The target is an HD domain-containing protein from Actinomycetes, possibly just one domain of it. The site is a patch of helices and loops with both hydrophobic and charged side chains, faced by a 70-residue minibinder.

Target sequence: MTAPIITTRADVARSLADALLGEGTDRWRHSAGVAARASDLALRLGLDHDLLVSAAWLHDIGYAAPLVDTGFHPIDGARHLTSEGWPARVAGLVAYHSGARFVAEIRGLSAELAEFPDEQTVVSDALTYADQTVGPRGQQVDPEARYTEMLHRHGPCSFNARVDPVRRPHLRAIAARIDHLLAQ

Starting binder: SEALRRVLRRIREFLEEAAEFMREVFHDDQDGYDDERIDRMSEEEWATLRRQRREYREIFRELRRVLEAM

Folding the sequences together gives this model.
């Protein structure tokens, strides 16, 4: 193993996201925005910057064509990361982001999701917070407005609509915890 | 190294092709594809994804070999 010139894990994570998502695409721009938000959160809250920013860059890689496996991107991204030797903690943060557990349950993928650690920490809260406050092109957005627009796009019979009664309170609780920490 | 640059170029070219396939299938720039649309793919589209997954694994295996040789 060489790579003494490959600097940080976050730099490696960004390079992987560039390749898998396609630099400049909407999905890439969203991931870059989430990573920027995550960097700010890590600095303000004293969190592990490489860990959180890496997870932010990588959270949506499961949408990349060669990674599609179950068809559920949190699991598919996490499976790839595990297969490539990334730390279990990074794979777990990706797997469980933004309330994935609720969608996995109704899709019958709970066992697959359980392959990964669900840490339920300030770091995992920060990743979800960053994801929910960044729009499709990397812009900062109001998370309630973004969530409502998402439900409109997917329709009332979608998995997202079906989990809304439990997922939305979950996401709101995460946002409240992070907002509280940021106010201190 | 030249070997590393060659492998990385192959990866980039492959992933550009794969991304173009997904854009053609889904026609969705805003969120990329979503998970529910993947459920509606034809058998031919699934065969393409499985082929691309196999090719990706082969190229990535070569990347690891090159990195370990450095």

All structures and binding outcomes here come from computational prediction, not measurement.

## Trial 1: Y33L+E36L

Problem: Does Y33L+E36L reduce the binder's affinity for the target?

Solution: Yes, predicted affinity decreases. In the starting design, binder Y33 rests against target Y63, while binder E36 touches target S158 and hydrogen-bonds to the F159 backbone. Leucine offers neither a ring nor a carboxylate, but the variant cannot be placed reliably, and neither mutation can be blamed alone. The start remains the running best.

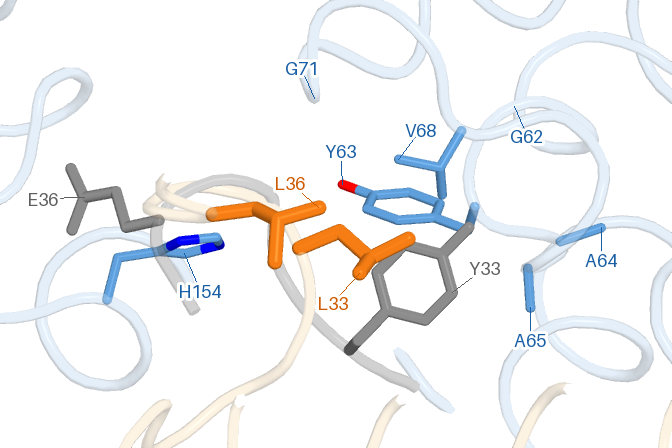
Y33L+E36L near target Y63 and H154, with old side chains gray, new ones orange and target residues blue. Dashes in these pictures mark polar contacts in a single prediction; a bond that most other predictions lack is treated as absent in the text.

## Trial 2: F14G

Problem: Is F14G a gain, a loss or neutral for binding?

Solution: A predicted gain, and it is carried forward. The binder's first helix gives up its F14 contact with target P66, and the pose shifts. Binder L8 now meets target S15, L16 and A19, while binder L15 and Y56 lose some packing. The benefit may come from this repositioning.

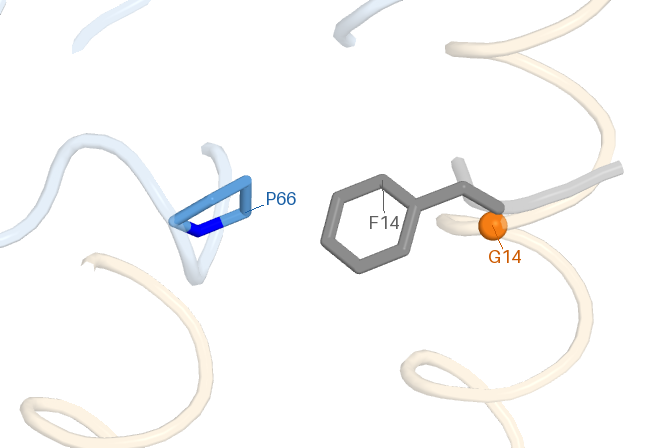
F14G beside target P66.

## Trial 3: G32N

Problem: Is binding increased, decreased or unchanged by G32N?

Solution: Increased in the prediction, so N32 is kept. Glycine in this binder loop has no stable partner, and asparagine only grazes target R27, while binder D34 loses contact with target H154. The contacts do not explain the improvement, though replacing a flexible glycine may steady the loop.

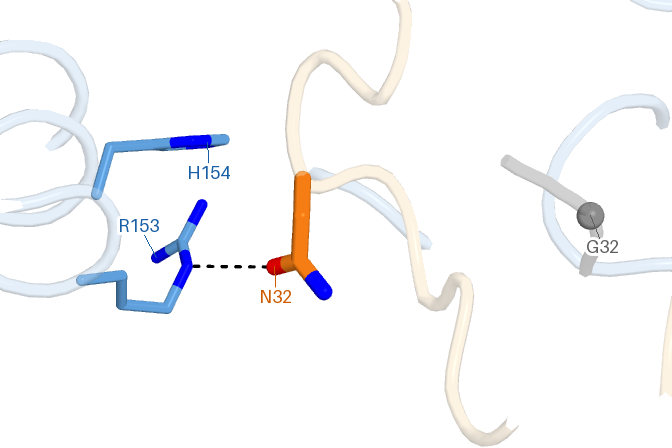
G32N near target R153 and H154, with the old binder overlaid on the new pose.

## Trial 4: Q52F

Problem: Does Q52F weaken binding?

Solution: No, modelled affinity rises, and F52 joins the running best. Glutamine in the binder's third helix brushes target A65 and P66, whereas phenylalanine makes no lasting contact. The effect may be indirect: binder L4 reaches target V12, the binder Y33 backbone hydrogen-bonds to target R27, and binder D34 regains target H154.

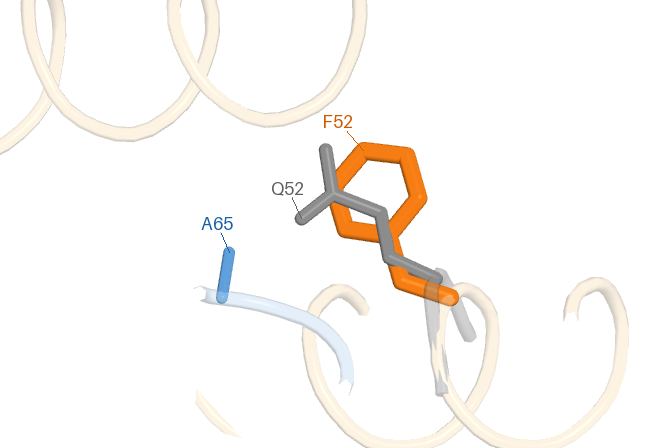
Q52F beside target A65.

## Trial 5: A19R

Problem: Which label fits the binder mutation A19R: gain, loss or neutral?

Solution: Gain, as computed, and it is retained. Alanine in the first helix has no consistent target contact, but arginine hydrogen-bonds to the backbone of target A19 and L20. Its length and hydrogen-bond donors probably suit the carbonyls exposed near the end of that target helix. Binder D31 also moves away from target D26, possibly easing repulsion.

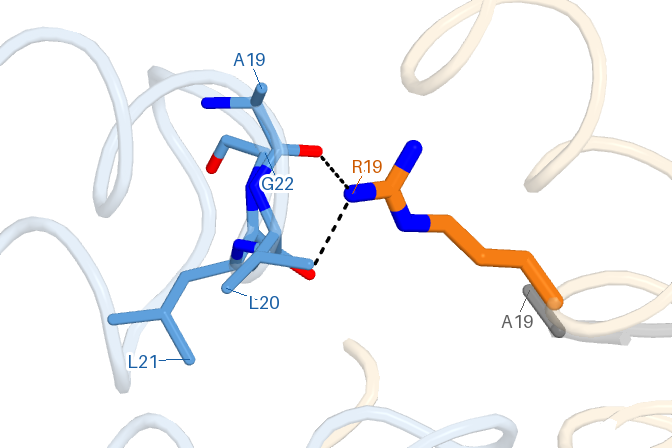
Binder A19R beside target A19, L20, L21 and G22.

## Trial 6: G14F

Problem: Does G14F leave binding increased, decreased or unchanged?

Solution: Essentially unchanged in the model, so G14 stays. The restored phenylalanine lies against target P66 and binder L15 regains target A19, but binder L4 and L8 lose contacts. These changes may offset each other, and glycine's earlier advantage seems to depend on the surrounding sequence.

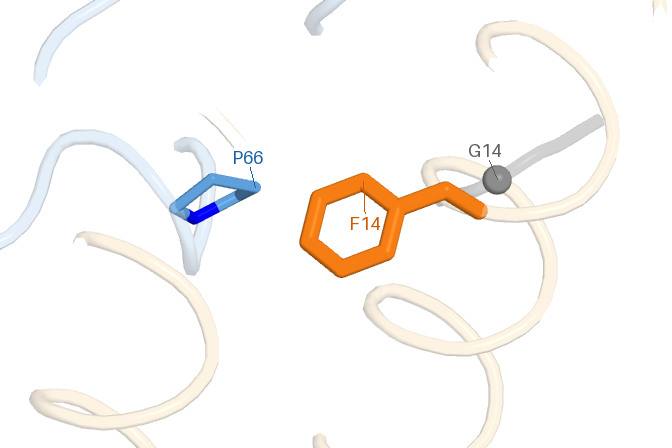
G14F beside target P66.

## Trial 7: R37D+F60L

Problem: Does R37D+F60L lower affinity?

Solution: No, predicted affinity increases, and both mutations are carried forward. In the binder's second helix, R37 has no regular partner, whereas D37 forms a salt bridge with target R153. In the third, F60 lies against target L20, P66, L67 and H80, whereas L60 only skims target H80 and E84. The charge match plausibly helps, but neither mutation is tested alone.

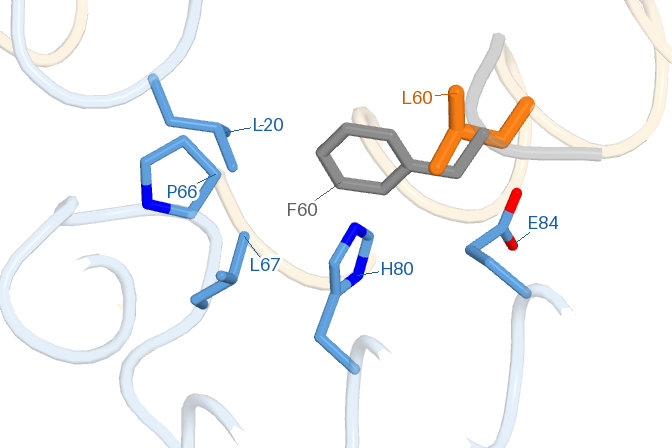
F60L near target L20, P66, L67, H80 and E84.

## Trial 8: D39A

Problem: Does D39A count as a gain, a loss or neutral?

Solution: Neutral, by prediction, and the running best stands. Binder D39, in the second helix, forms a salt bridge with target R107, which alanine hardly reaches. The bridge apparently adds little, perhaps because water competes for both charges.

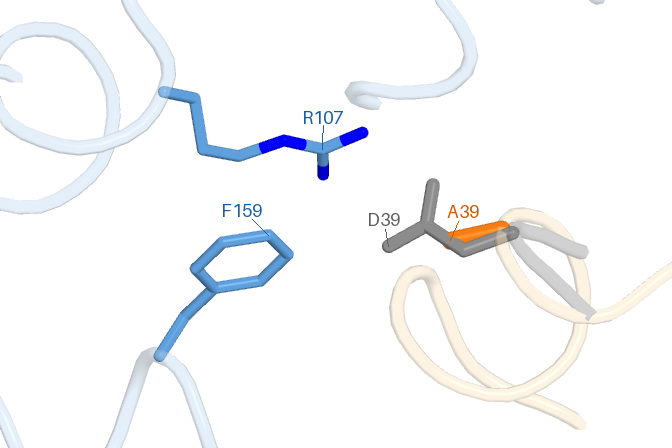
D39A near target R107 and F159.

## Trial 9: R19I+D35L

Problem: With R19I+D35L, is binding increased, decreased or unchanged?

Solution: Computed binding is greatly decreased, and the pair is dropped. Binder I19 cannot make arginine's hydrogen bonds to the target backbone. In the second helix, binder D35 hydrogen-bonds to both the backbone and side chain of target H73, whereas L35 merely rests on target G71 and F72. The pose shifts, and either loss of polar contacts could be responsible.

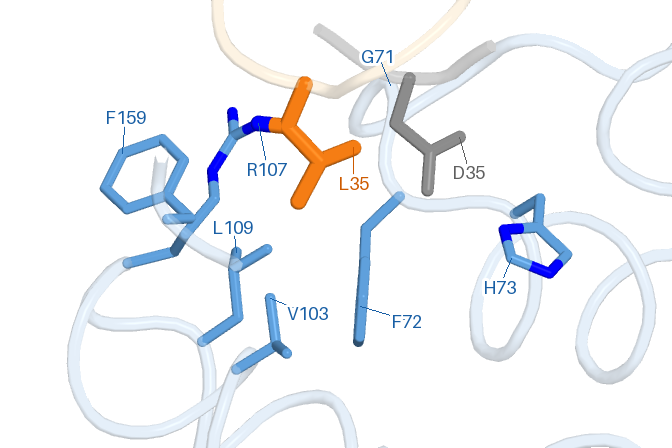
D35L near target G71, F72, H73 and R107.

## Trial 10: D39W

Problem: Does D39W reduce affinity?

Solution: No, predicted affinity holds about steady, and D39 stays. Tryptophan trades the salt bridge with target R107 for packing against target F159, while binder E36 loses its hydrogen bond to the target N160 backbone. With alanine also tolerated, this position seems undemanding about size and charge.

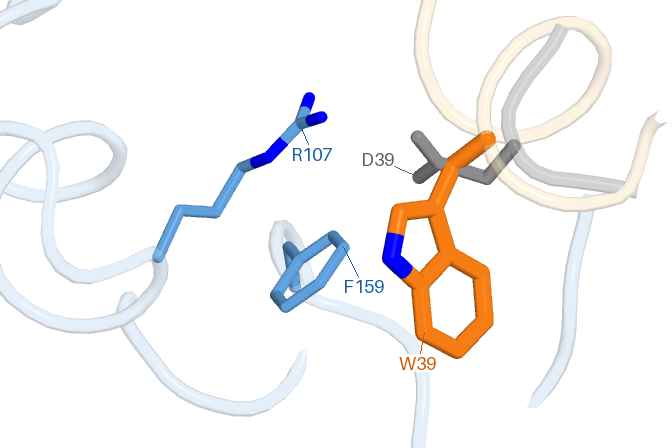
D39W near target R107 and F159.

## Trial 11: R23K

Problem: Is R23K best labelled gain, loss or neutral?

Solution: Neutral in the model, and it is not adopted. Binder R23, in the first helix, only grazes target T25, and lysine has no persistent contact. Keeping the positive charge at the edge of the interface probably disturbs little.

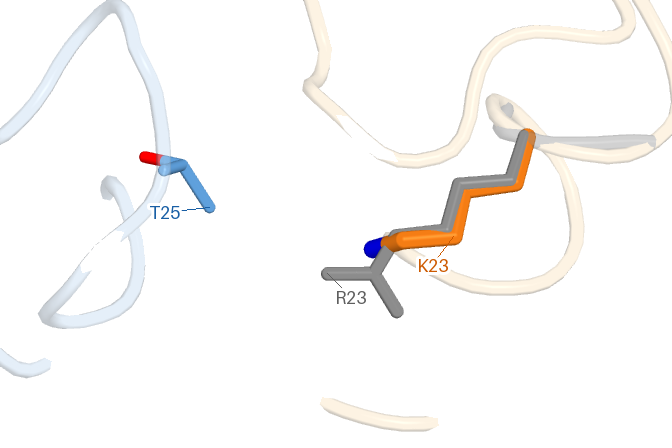
R23K beside target T25.

## Trial 12: L15M+R19H

Problem: Does L15M+R19H increase binding, decrease it or leave it unchanged?

Solution: Predicted binding decreases, so neither mutation is kept. Binder L15 sits against target A19, whereas methionine meets target L20 and P66. Binder H19 touches target L21 but lacks arginine's hydrogen bonds to the backbone. This trial alone cannot separate the two first-helix changes.

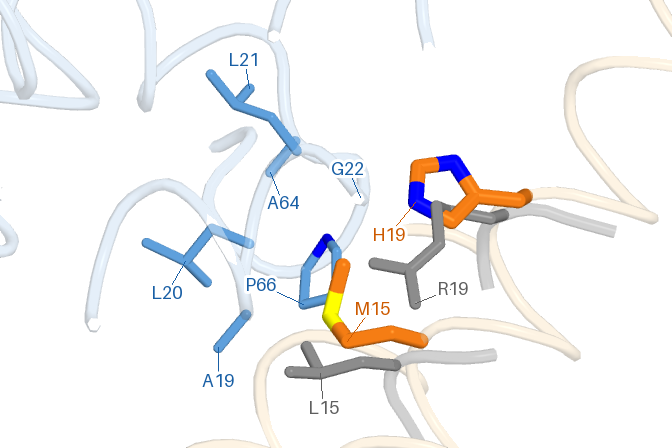
L15M+R19H near target A19, L20, L21 and P66.

## Trial 13: D35R

Problem: Does D35R cost the binder affinity?

Solution: Yes, modelled affinity falls sharply, and D35 is retained. Arginine loses both hydrogen bonds to target H73 and only brushes target Y63 and H154. Binder loop residues D31, N32 and Y33 lose contacts too. The spot appears to need a short hydrogen-bond acceptor, which would also fit the result with leucine in trial 9.

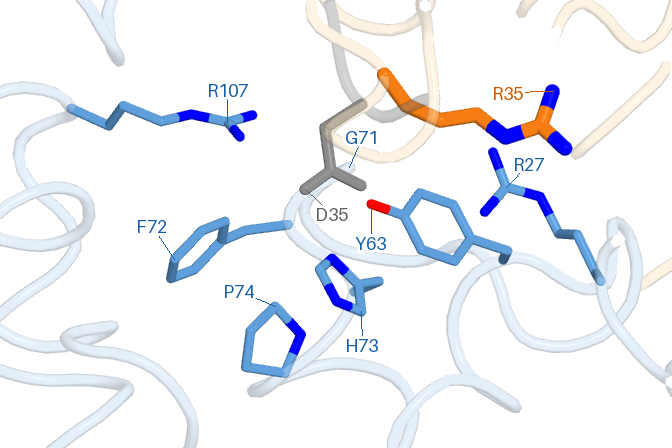
D35R near target Y63, F72, H73 and R107.

## Trial 14: R40P

Problem: For binding, is R40P a gain, a loss or neutral?

Solution: A large predicted loss, so the running best stands. Binder R40 hydrogen-bonds to target H154, proline has no stable contact, and the binder's loop contacts rearrange. Proline lacks a backbone amide hydrogen and restricts backbone angles, so it may distort the second helix, which carries D35 and E36.

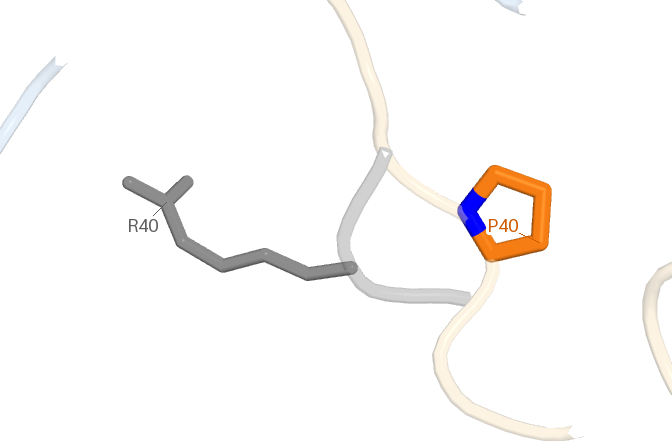
R40P, with the old binder overlaid on the new pose and no target residue near enough to draw.

## Trial 15: R40E

Problem: Is binding increased, decreased or unchanged after R40E?

Solution: About unchanged, as computed, and R40 stays. Glutamate also gives up the hydrogen bond to target H154, and reverses the charge as well. Proline's penalty therefore probably comes from its effect on the backbone rather than from the missing bond.

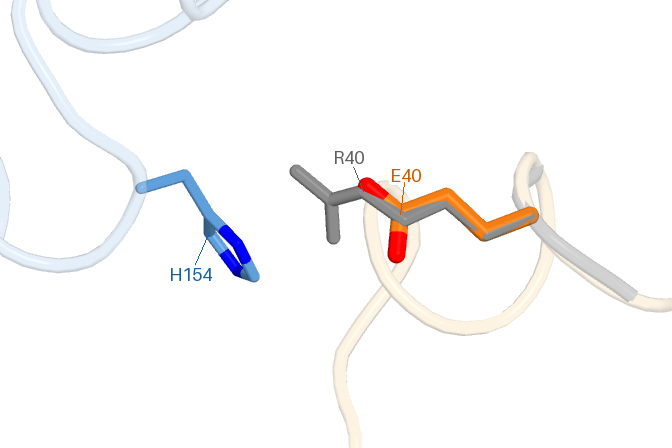
R40E beside target H154.

## Trial 16: R19H

Problem: Does R19H alone reduce affinity?

Solution: No, expected affinity is about the same, and R19 stays. Histidine keeps a hydrogen bond to the target L20 backbone, loses the one to target A19, and leans on target L21 instead of G22. This suggests that the decline in trial 12 comes from L15M, alone or in combination with histidine.

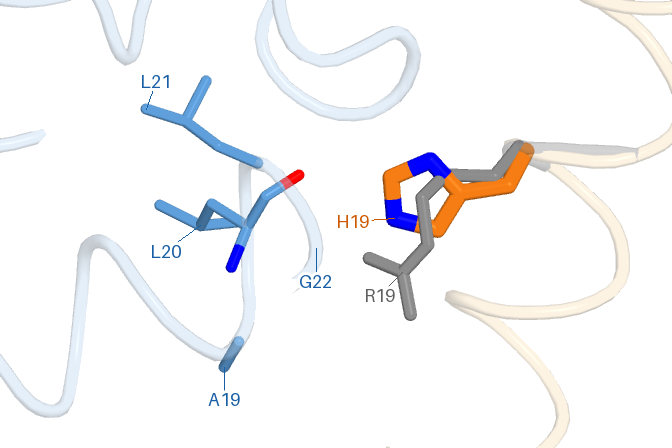
R19H beside target A19, L20, L21 and G22.

## What this target wants

The overall best carries F14G+A19R+G32N+R37D+Q52F+F60L. It is predicted to bind far better than the start, with a confidently modelled interface.

Final binder: SEALRRVLRRIREGLEEAREFMREVFHDDQDNYDDEDIDRMSEEEWATLRRFRREYREILRELRRVLEAM

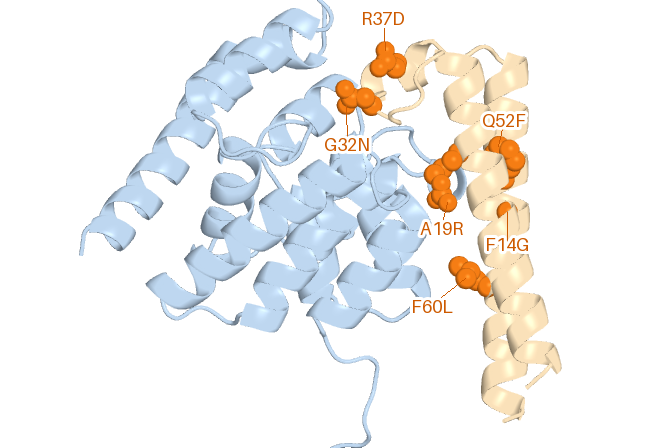
The final complex, with the target pale blue, the binder pale orange and side chains that differ from the start as orange spheres.

The predictions favor an intact second helix with aspartate at binder position 35, hydrogen-bonded to target H73. They also favor keeping binder Y33 against target Y63 and binder E36 at the backbone of target F159 and N160, though these two are tested only together. Binder position 19 suits a hydrogen-bond donor, arginine or histidine, that reaches the target L20 backbone, with leucine the safer choice at binder position 15. An acid at binder position 37, facing target R153, is favored in combination with binder L60.

In the model, binder W46, L49 and Y56 cover the hydrophobic stretch from target A65 to V68, and binder R53 pairs with target D69, but no trial tests them. Binder N32 and F52 seem to help indirectly, while positions 14, 23, 39 and 40 allow some variation. The predictions argue against proline at binder position 40, arginine and probably leucine at 35, and leucines at both 33 and 36.